Side-chain recognition between an antibody Fv and a glucan branching enzyme

The target was a 1,4-alpha-glucan branching enzyme from Alphaproteobacteria, or possibly one domain of it: MSDSMTTTSHTDIRQWAERHDAVPAKVEETGGEMGEGILRLDFGRDNEGLEQCSWDEWFAIFDENKLALLYQPDNDNSTFNKIVSR

The starting binder was an antibody Fv: VH: EVQLVESGGGLVQPGGSLRLSCAASGFKLLLYDMNWVRQAPGKGLEWVGEIMDANNAGTTHYAESVKGRFTISRDDSKNSLYLQMNSLKTEDTAVYYCARLLDVGFVGPNRALIKTPWGQGTTVTVSS VL: DIVMTQTPLSLSVTPGQPASISCKSSQSLFHFDVPDLLNWVLQKPGQSPQRLIYETSKLDSGVPDRFSGSGSGTDFTLKISRVEAEDVGVYYCMQDGITTTFGQGTKLEIK

Co-folded model of the target and the binder:
């Protein structure tokens, strides 16, 4: 089992995302209480409900809300990730 | 209102198969990691497995006790989650819940207001 | 797999008295710069489970402030400063990660 790690580094996050062909995204606003989690990474699936955005916007939100990325950087086959609090 | 409703439980013989369904409303199921959790009569909660959001290619993870026998899937067009259970054993007898256990990817000062919904459960009895 | 071990497994408390439940993980839940991803879940009689505490010590909405969580690494504690009749049920610790694991549960009863 590969270890999970956390990072707040914009460079590490962007490089990891690009390595997996992921782009920065947000959950589209919906009328539900459960849709308010706004940051995601979009790995190119046909998913309704995501709105792609720039890294500048993504990281501004990420830092403003004191977030971190939990992921498995030492496992090249893993796109496991969760955005958690600092 | 966010809701999860399980169905498909019933009585099945050892070695048999059963497919559980979980219908979600009030949120788009594909955007979240979804989980199955079970509870045997008089026992505690046991995690069965998860399917990650659709952006993670539907990656699944399972508890060792069910690996190789159970398969989690979802149908995004029906906003529904499924648990296919094969080679059932008497120890699989339980109430099965679908649940969103985590508020993954959630941000902002209102995080404490975000609920992690569970269904009401569906009962599976494995008995000869 | 990470094993979560709770003590005690059963607790009988006079109303108004404090209660404390311990949860130990077989592996450290520590990650740099983030709270340990340790949750507490309550299942009241005849009901589906509900989360009370996330990220070790953060209370979910509507949870009374007489509940508190603490700990780090492998050792975690849930405390109720004054037990009330509505607190009866089974309390589970639950760790988040690539997989999810529950403790065995602690049944809280009123004496």
């Amino acid at each position: 089992m590969s270890d999970s790690m956390t990072t707040t580094s914009h460079t590490d996050i962007r490089q990891w995302a690009e390595r997996h062909d992921a782009v920065p995204a947000k959950v589209e606003e919906t009328g539900g209480e459960m849709g308010e989690g706004i940051l995601r990474l979009d790995f190119g699936r046909d998913n309704e409900g995501l709105e792609q955005c720039s890294w500048d916007e993504w990281f501004a939100i990420f830092d403003e809300n004191k977030l971190a990325l939990l992921y498995q950087p030492d496992n090249d086959n893993s796109t496991f990730n969760k955005i958690v609090s600092r | 209102e966010v809701q999860l409703v399980e169905s498909g439980g019933g009585l099945v013989q050892p070695g048999g198969s059963l497919r559980l369904s979980c219908a979600a409303s009030g949120f788009k199921l594909l955007l979240y990691d979804m989980n199955w959790v079970r509870q045997a009569p008089g026992k505690g909660l046991e995690w069965v497995g998860e399917i990650m959001d659709a952006n993670n290619a539907g990656t699944t993870h399972y508890a060792e006790s069910v690996k190789g026998r159970f398969t989690i899937s979802r149908d995004d067009s029906k906003n529904s989650l499924y648990l296919q259970m094969n080679s059932l054993k008497t120890e699989d007898t339980a109430v099965y819940y679908c649940a969103r256990l985590l508020d993954v990817g959630f941000v902002g000062p209102n995080r404490a207001l975000i609920k992690t919904p569970w269904g009401q459960g569906t009962t599976v009895t494995v008995s000869s | 797999d990470i094993v979560m071990t709770q003590t005690p497994l059963s607790l009988s408390v006079t109303p108004g008295q404090p209660a404390s439940i311990s949860c130990k993980s077989s592996q450290s839940l520590f990650h740099f710069d983030v709270p340990d991803l340790l949750n507490w879940v309550l299942q009241k009689p005849g009901q589906s489970p509900q989360r009370l505490i996330y990220e070790t010590s953060k209370l979910d909405s509507g949870v009374p402030d007489r509940f508190s969580g603490s700990g780090s690494g492998t050792d975690f504690t849930l405390k109720i400063s004054r037990v009330e009749a509505e607190d009866v049920g089974v309390y589970y610790c639950m760790q988040d990660g690539i997989t999810t694991t529950f403790g065995q549960g602690t049944k809280l009863e009123i004496k």

Binder residues are marked HC (heavy chain) or LC (light chain), and unmarked residues belong to the target. Numbering runs sequentially along each chain. Structures and binding effects were both evaluated by computer modelling, and neither was measured.

The site consisted mostly of strands and their neighbouring loops. The third HC loop lay against Ile38 to Arg40, Lys82 and Ile83, and reached Asn65 in a helix. The second HC loop met Leu50, Thr79 and Phe80, while the LC covered Ser4 to Thr6, Leu70, Gln72 and much of the target's C-terminal end. The starting Fv served as the first baseline, meaning the best design so far, from which each mutant was made and against which it was compared.

Mutation of LC isoleucine 98 to phenylalanine, in the third LC loop, was predicted to improve binding and was kept. Both side chains rested against Gln72 and Phe80, so the aromatic ring may simply have fitted that surface better. Nearby, the backbone of LC Asp96 gained a hydrogen bond to Lys82, while LC His31 lost one to Ser4.

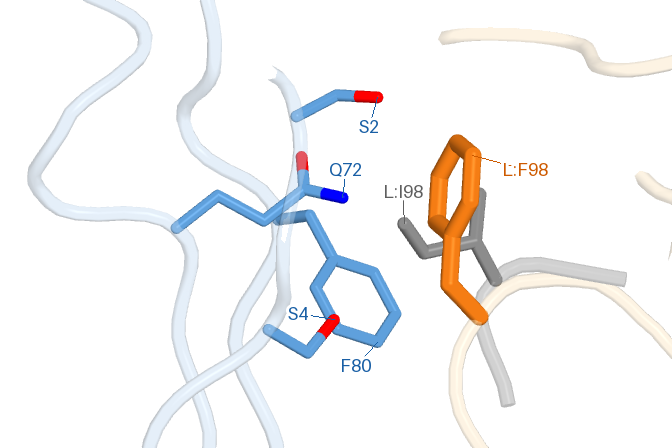
LC isoleucine 98 to phenylalanine, with the old side chain in gray, the new one in orange, and target Ser2, Ser4, Gln72 and Phe80 in blue. Each close-up shows one of several predicted models, with close polar atoms joined by dashes; the discussion ignores those that don't recur across predictions.

The pairing of HC leucine 30 to tyrosine with HC glycine 105 to valine was predicted to be neutral, and the baseline stood. HC position 30, in the first loop, went from grazing Glu48 to grazing Gly49. In the third loop, valine leaned on Leu67 in place of glycine's light contacts with Ile38 to Arg40 and Ile83, an exchange that brought no evident benefit.

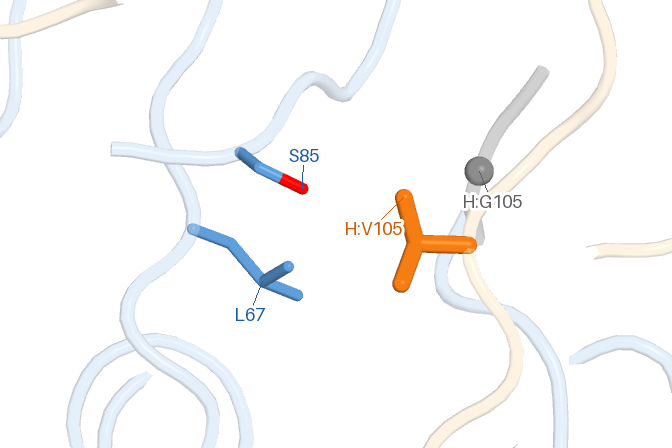
HC glycine 105 to valine near target Leu67 and Ser85, with the old binder superposed on the new pose.

With LC phenylalanine 98 to alanine, predicted affinity fell, so phenylalanine stayed. The methyl group still reached Phe80 but no longer met Gln72. New polar contacts elsewhere, including a salt bridge from LC Asp96 to Lys82, did not compensate, which suggested that this patch needed a larger side chain to cover it.

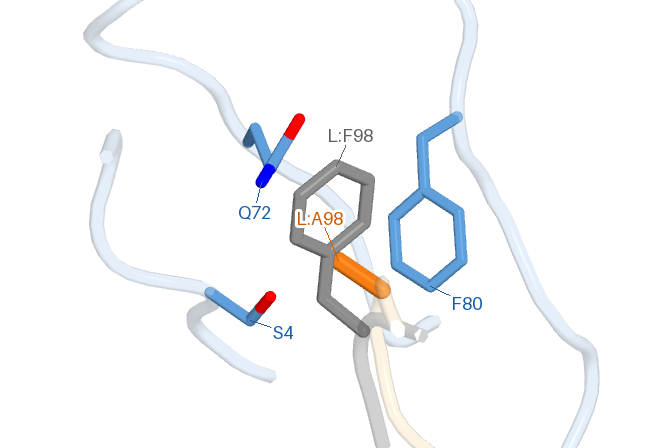
LC phenylalanine 98 to alanine beside target Ser4, Gln72 and Phe80.

Changing HC asparagine 55 to serine, in the second HC loop, raised predicted affinity and gave a new baseline. Asparagine had rested on Leu50. Serine instead lay against Arg40, hydrogen-bonded to the backbone of Leu41 and paired its own backbone with that of Phe43. HC Asp53 also gained a salt bridge to Arg40. The small polar side chain probably let the loop settle closer to the target's main chain.

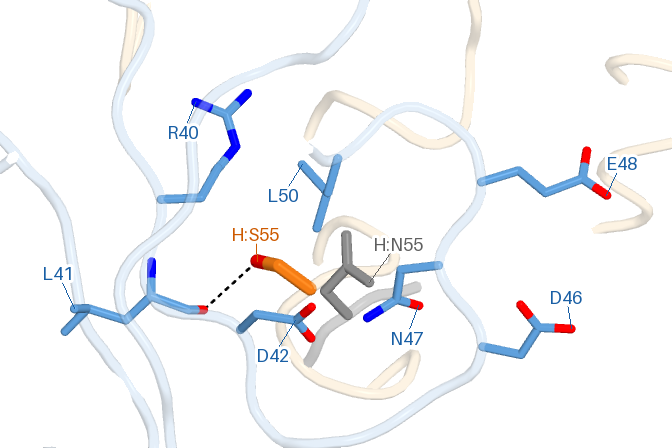
HC asparagine 55 to serine among target Arg40, Leu41, Asp42, Asn47 and Leu50.

HC serine 55 to glutamate was predicted to be strongly deleterious and was discarded. Glutamate contacted Asn47 and Leu50, gave up serine's hydrogen bonds and brought its negative charge close to Asp42. The salt bridge between HC Asp53 and Arg40 also disappeared. Charge repulsion and extra length were both plausible causes.

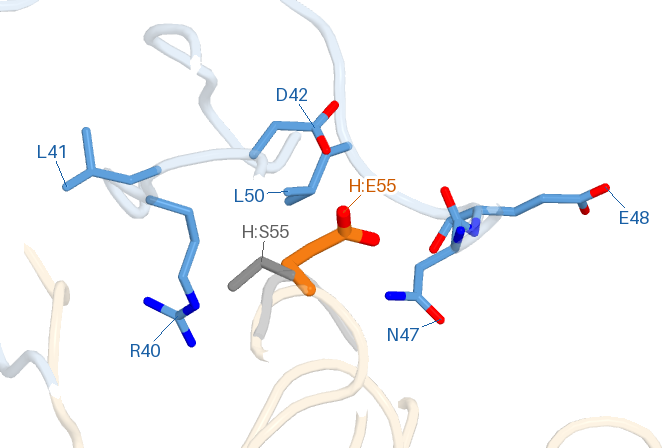
HC serine 55 to glutamate among target Arg40, Leu41, Asp42, Asn47 and Leu50.

For HC phenylalanine 106 to leucine, in the third HC loop, predicted affinity hardly moved, and the baseline was retained. The ring had touched Met34 and Ile38, whereas leucine lay along Glu36 and Gly37. This position seemed to accommodate either hydrophobic group.

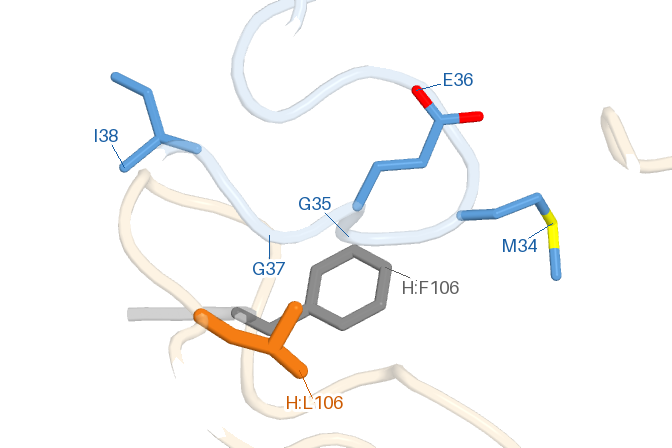
HC phenylalanine 106 to leucine along target Met34 to Ile38.

A mutant combining HC alanine 57 to leucine with HC valine 104 to aspartate was predicted to improve binding, and both mutations were carried forward. Alanine had made no lasting contact, but leucine reached Phe43, as did the neighbouring HC Asn56. Aspartate preserved valine's contact with Lys82 and added a hydrogen bond from its backbone to Arg40. Covering an aromatic ring and placing an acid near basic residues could each have helped, but this mutant did not separate them.

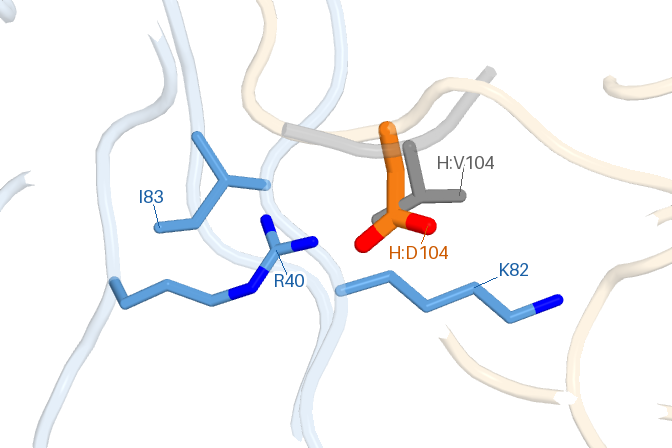
HC valine 104 to aspartate beside target Arg40, Lys82 and Ile83.

Together, HC glycine 105 to threonine and LC phenylalanine 98 to methionine made predicted affinity fall sharply, and neither was kept. Glycine had formed main-chain hydrogen bonds with Leu39 and Ile83, whereas threonine only brushed Leu67, Ile83 and Val84. Flanking backbone bonds from HC Asp104 to Arg40 and HC Val107 to Gly37 went too, while methionine retained the contacts with Gln72 and Phe80. Disrupted backbone pairing was a plausible explanation, although neither mutation was tested alone and valine had been tolerated at HC position 105 in an earlier background.

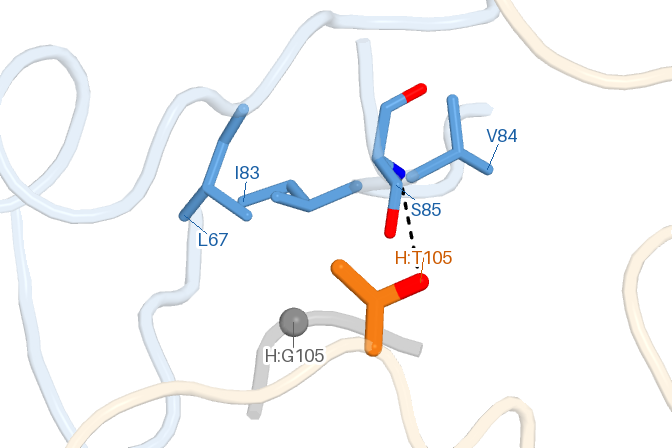
HC glycine 105 to threonine near target Leu67 and Ile83 to Ser85, with the old binder superposed on the new pose.

HC asparagine 56 to glutamine was predicted to be neutral and was not adopted. Asparagine had contacted Phe43 and hydrogen-bonded to the side chain and backbone of Thr79. The longer amide bonded to the backbone of Asn81 instead, apparently an even trade.

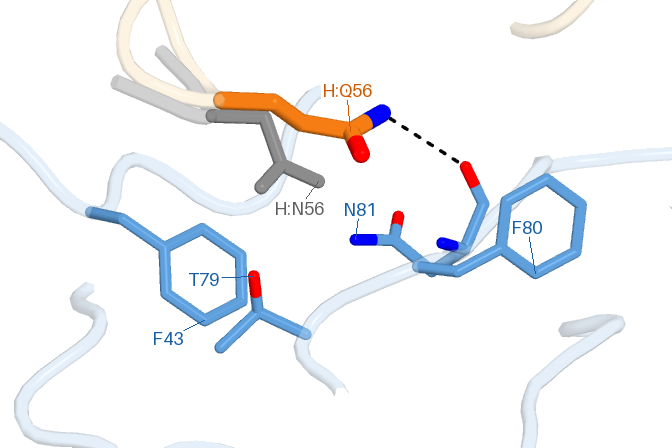
HC asparagine 56 to glutamine near target Phe43, Thr79, Phe80 and Asn81.

When HC tyrosine 32 to phenylalanine accompanied HC phenylalanine 106 to isoleucine, predicted affinity stayed about level, leaving the baseline in place. Removing the hydroxyl in the first HC loop cost a hydrogen bond to Glu29, but the ring remained on Ile38 and also met Met34. Isoleucine settled against Ile38, which HC Phe106 only skimmed in this baseline. The added nonpolar contact may have offset the polar loss.

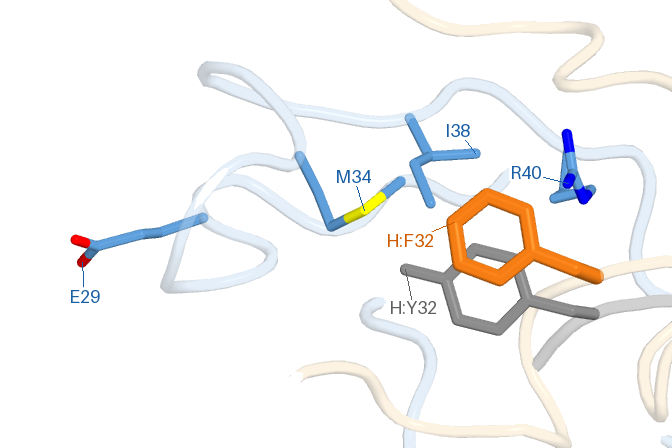
HC tyrosine 32 to phenylalanine among target Glu29, Met34, Ile38 and Arg40.

Mutating HC valine 107 to isoleucine had little predicted effect, so the baseline kept valine. Both residues paired their backbone with Gly37 and contacted Ile61 and Asn65 on the helical part of the site. The larger side chain also reached Ile38 and Leu39, although contact with Glu36 lapsed.

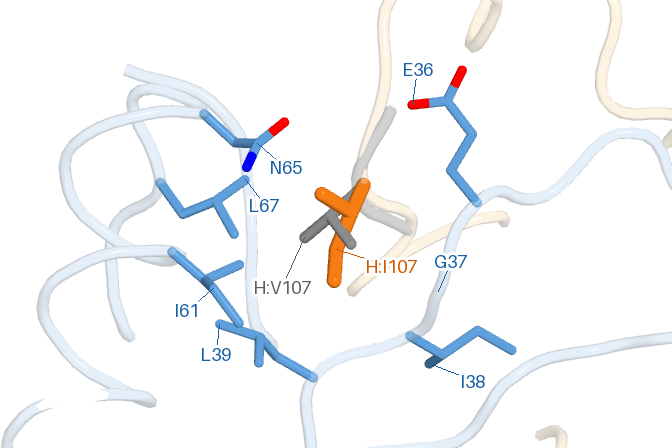
HC valine 107 to isoleucine against target Glu36 to Leu39, Ile61 and Asn65.

HC aspartate 103 to alanine, made together with HC valine 107 to isoleucine, was predicted to be beneficial, and the pair entered the baseline. Isoleucine again reached Ile38 and Leu39, now with a further main-chain hydrogen bond to Glu36, and HC Asp104 gained contact with Ile83. Since isoleucine alone had been neutral, the gain appeared to require the alanine, by itself or in combination. Neither residue at HC position 103 made a persistent target contact, so its influence was presumably indirect, perhaps through loop shape or charge.

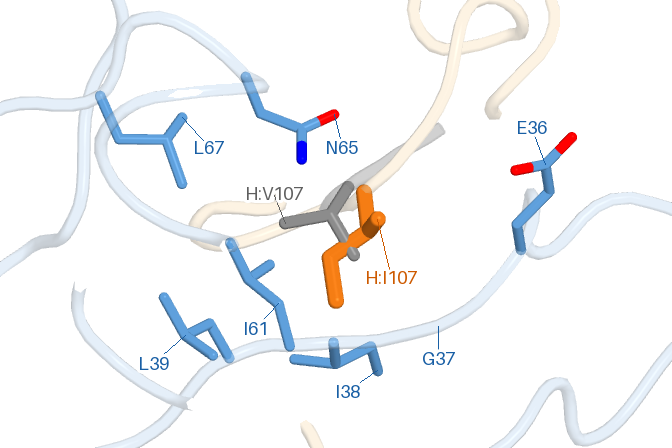
HC valine 107 to isoleucine in the double mutant, against target Glu36 to Leu39, Ile61 and Asn65.

Farther along that loop, HC proline 109 to asparagine left predicted affinity essentially unchanged and was set aside. Proline had only grazed Glu36, and asparagine found no stable partner, consistent with a position at the margin of the interface.

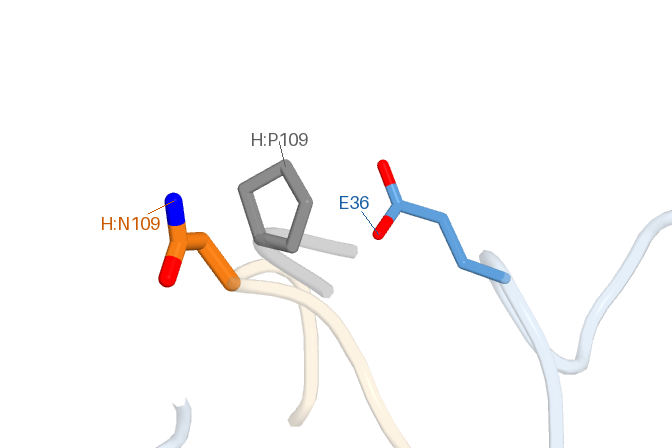
HC proline 109 to asparagine near target Glu36.

The combination of HC aspartate 53 to isoleucine and HC isoleucine 114 to leucine was predicted to impair binding and was dropped. HC Ile53 still lay against Arg40 but could not form the salt bridge, and HC Ser55 lost its hold on Arg40 and Leu41. In the third loop, HC Leu114 gave up the contact with Met34. Either the weakened polar network or the lost hydrophobic contact could have been responsible.

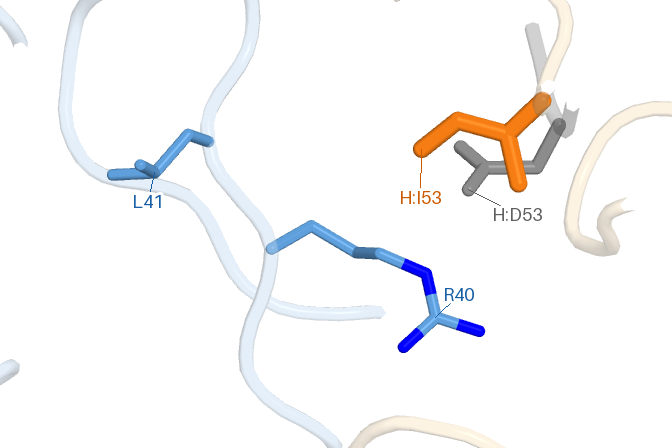
HC aspartate 53 to isoleucine beside target Arg40 and Leu41.

With HC methionine 52 to leucine and LC glycine 97 to isoleucine, predicted affinity fell, and the baseline was unchanged. Leucine did not maintain methionine's contact with Phe80. Glycine's backbone hydrogen bond to Lys82 gave way to glancing contacts between isoleucine and Ser4, Leu70, Phe80 and Lys82. Each mutation removed an interaction, so their shares of the loss remained unresolved.

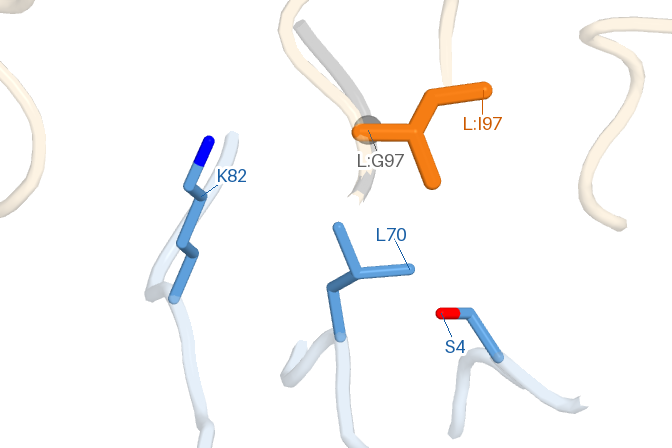
LC glycine 97 to isoleucine near target Ser4, Leu70 and Lys82.

Returning HC aspartate 104 to valine was predicted to be deleterious, and aspartate was retained. It had contacted Lys82 and Ile83, with hydrogen bonds to the Ile83 backbone and, through its own backbone, to Arg40. Valine rested on Val84 instead, and the adjacent HC Gly105 lost its pairing with Leu39. This single reversion showed that aspartate mattered in its own right in this background, probably by holding the loop in register with the target strands.

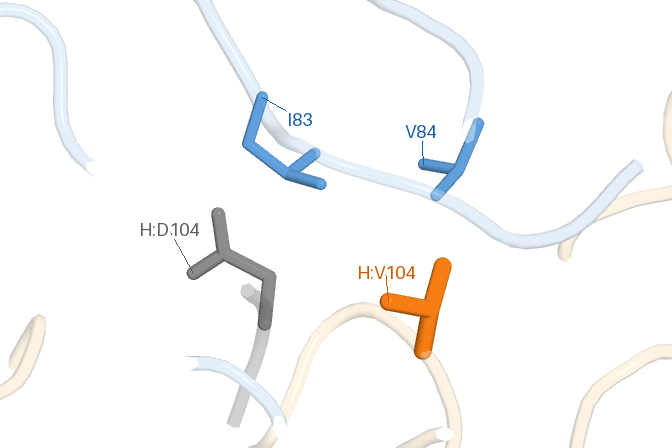
HC aspartate 104 to valine near target Ile83 and Val84, with the old binder superposed on the new pose.

HC leucine 57 to isoleucine, joined by LC glycine 97 to asparagine, lowered predicted affinity, and neither mutation was carried forward. Isoleucine preserved the contact with Phe43. Asparagine made only faint contacts and lacked glycine's backbone bond to Lys82, while LC His31 lost its bond to the Ser4 backbone. Polar and nonpolar replacements had thus both broken the Lys82 bond, suggesting a preference for glycine, though each came with a second mutation.

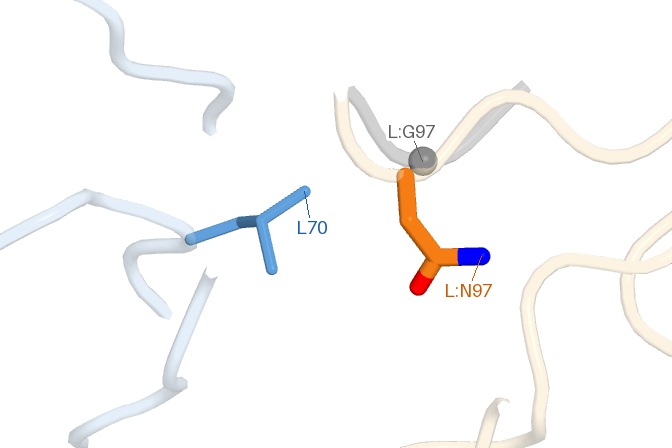
LC glycine 97 to asparagine near target Leu70.

The best design overall carried HC Ser55, HC Leu57, HC Ala103, HC Asp104, HC Ile107 and LC Phe98. Its predicted binding was far better than that of the starting Fv, and its interface was modelled with confidence.

Its sequence was: VH: EVQLVESGGGLVQPGGSLRLSCAASGFKLLLYDMNWVRQAPGKGLEWVGEIMDASNLGTTHYAESVKGRFTISRDDSKNSLYLQMNSLKTEDTAVYYCARLLADGFIGPNRALIKTPWGQGTTVTVSS VL: DIVMTQTPLSLSVTPGQPASISCKSSQSLFHFDVPDLLNWVLQKPGQSPQRLIYETSKLDSGVPDRFSGSGSGTDFTLKISRVEAEDVGVYYCMQDGFTTTFGQGTKLEIK

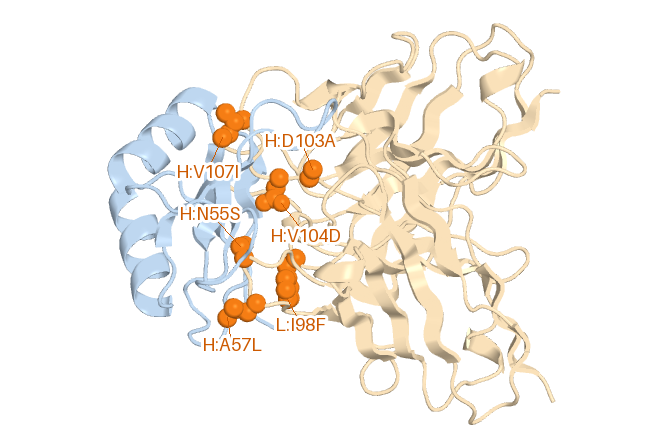
The whole final complex, with the target in pale blue, the binder in pale orange and the side chains that differ from the start as orange spheres.

The predictions favored a binder that hydrogen-bonded closely to the target's main chain. In the third HC loop, this meant aspartate at HC 104 and probably glycine at HC 105, lying against Leu39, Arg40 and Ile83. In the second, it meant a small hydroxyl side chain at HC 55, apparently supported by an acid at HC 53 facing Arg40. Around these polar contacts the models favored hydrophobic cover: an aromatic ring at LC 98 over Gln72 and Phe80 and, on the evidence of double mutants, leucine at HC 57 on Phe43 and isoleucine at HC 107 together with alanine at HC 103. HC positions 56, 106 and 109 tolerated the replacements tried. The predictions argued against a long acidic residue at HC 55 near Asp42, valine at HC 104 and truncation of LC 98, and, less certainly, against adding side chains at HC 105 or LC 97 where the glycine backbone was bonded to the target.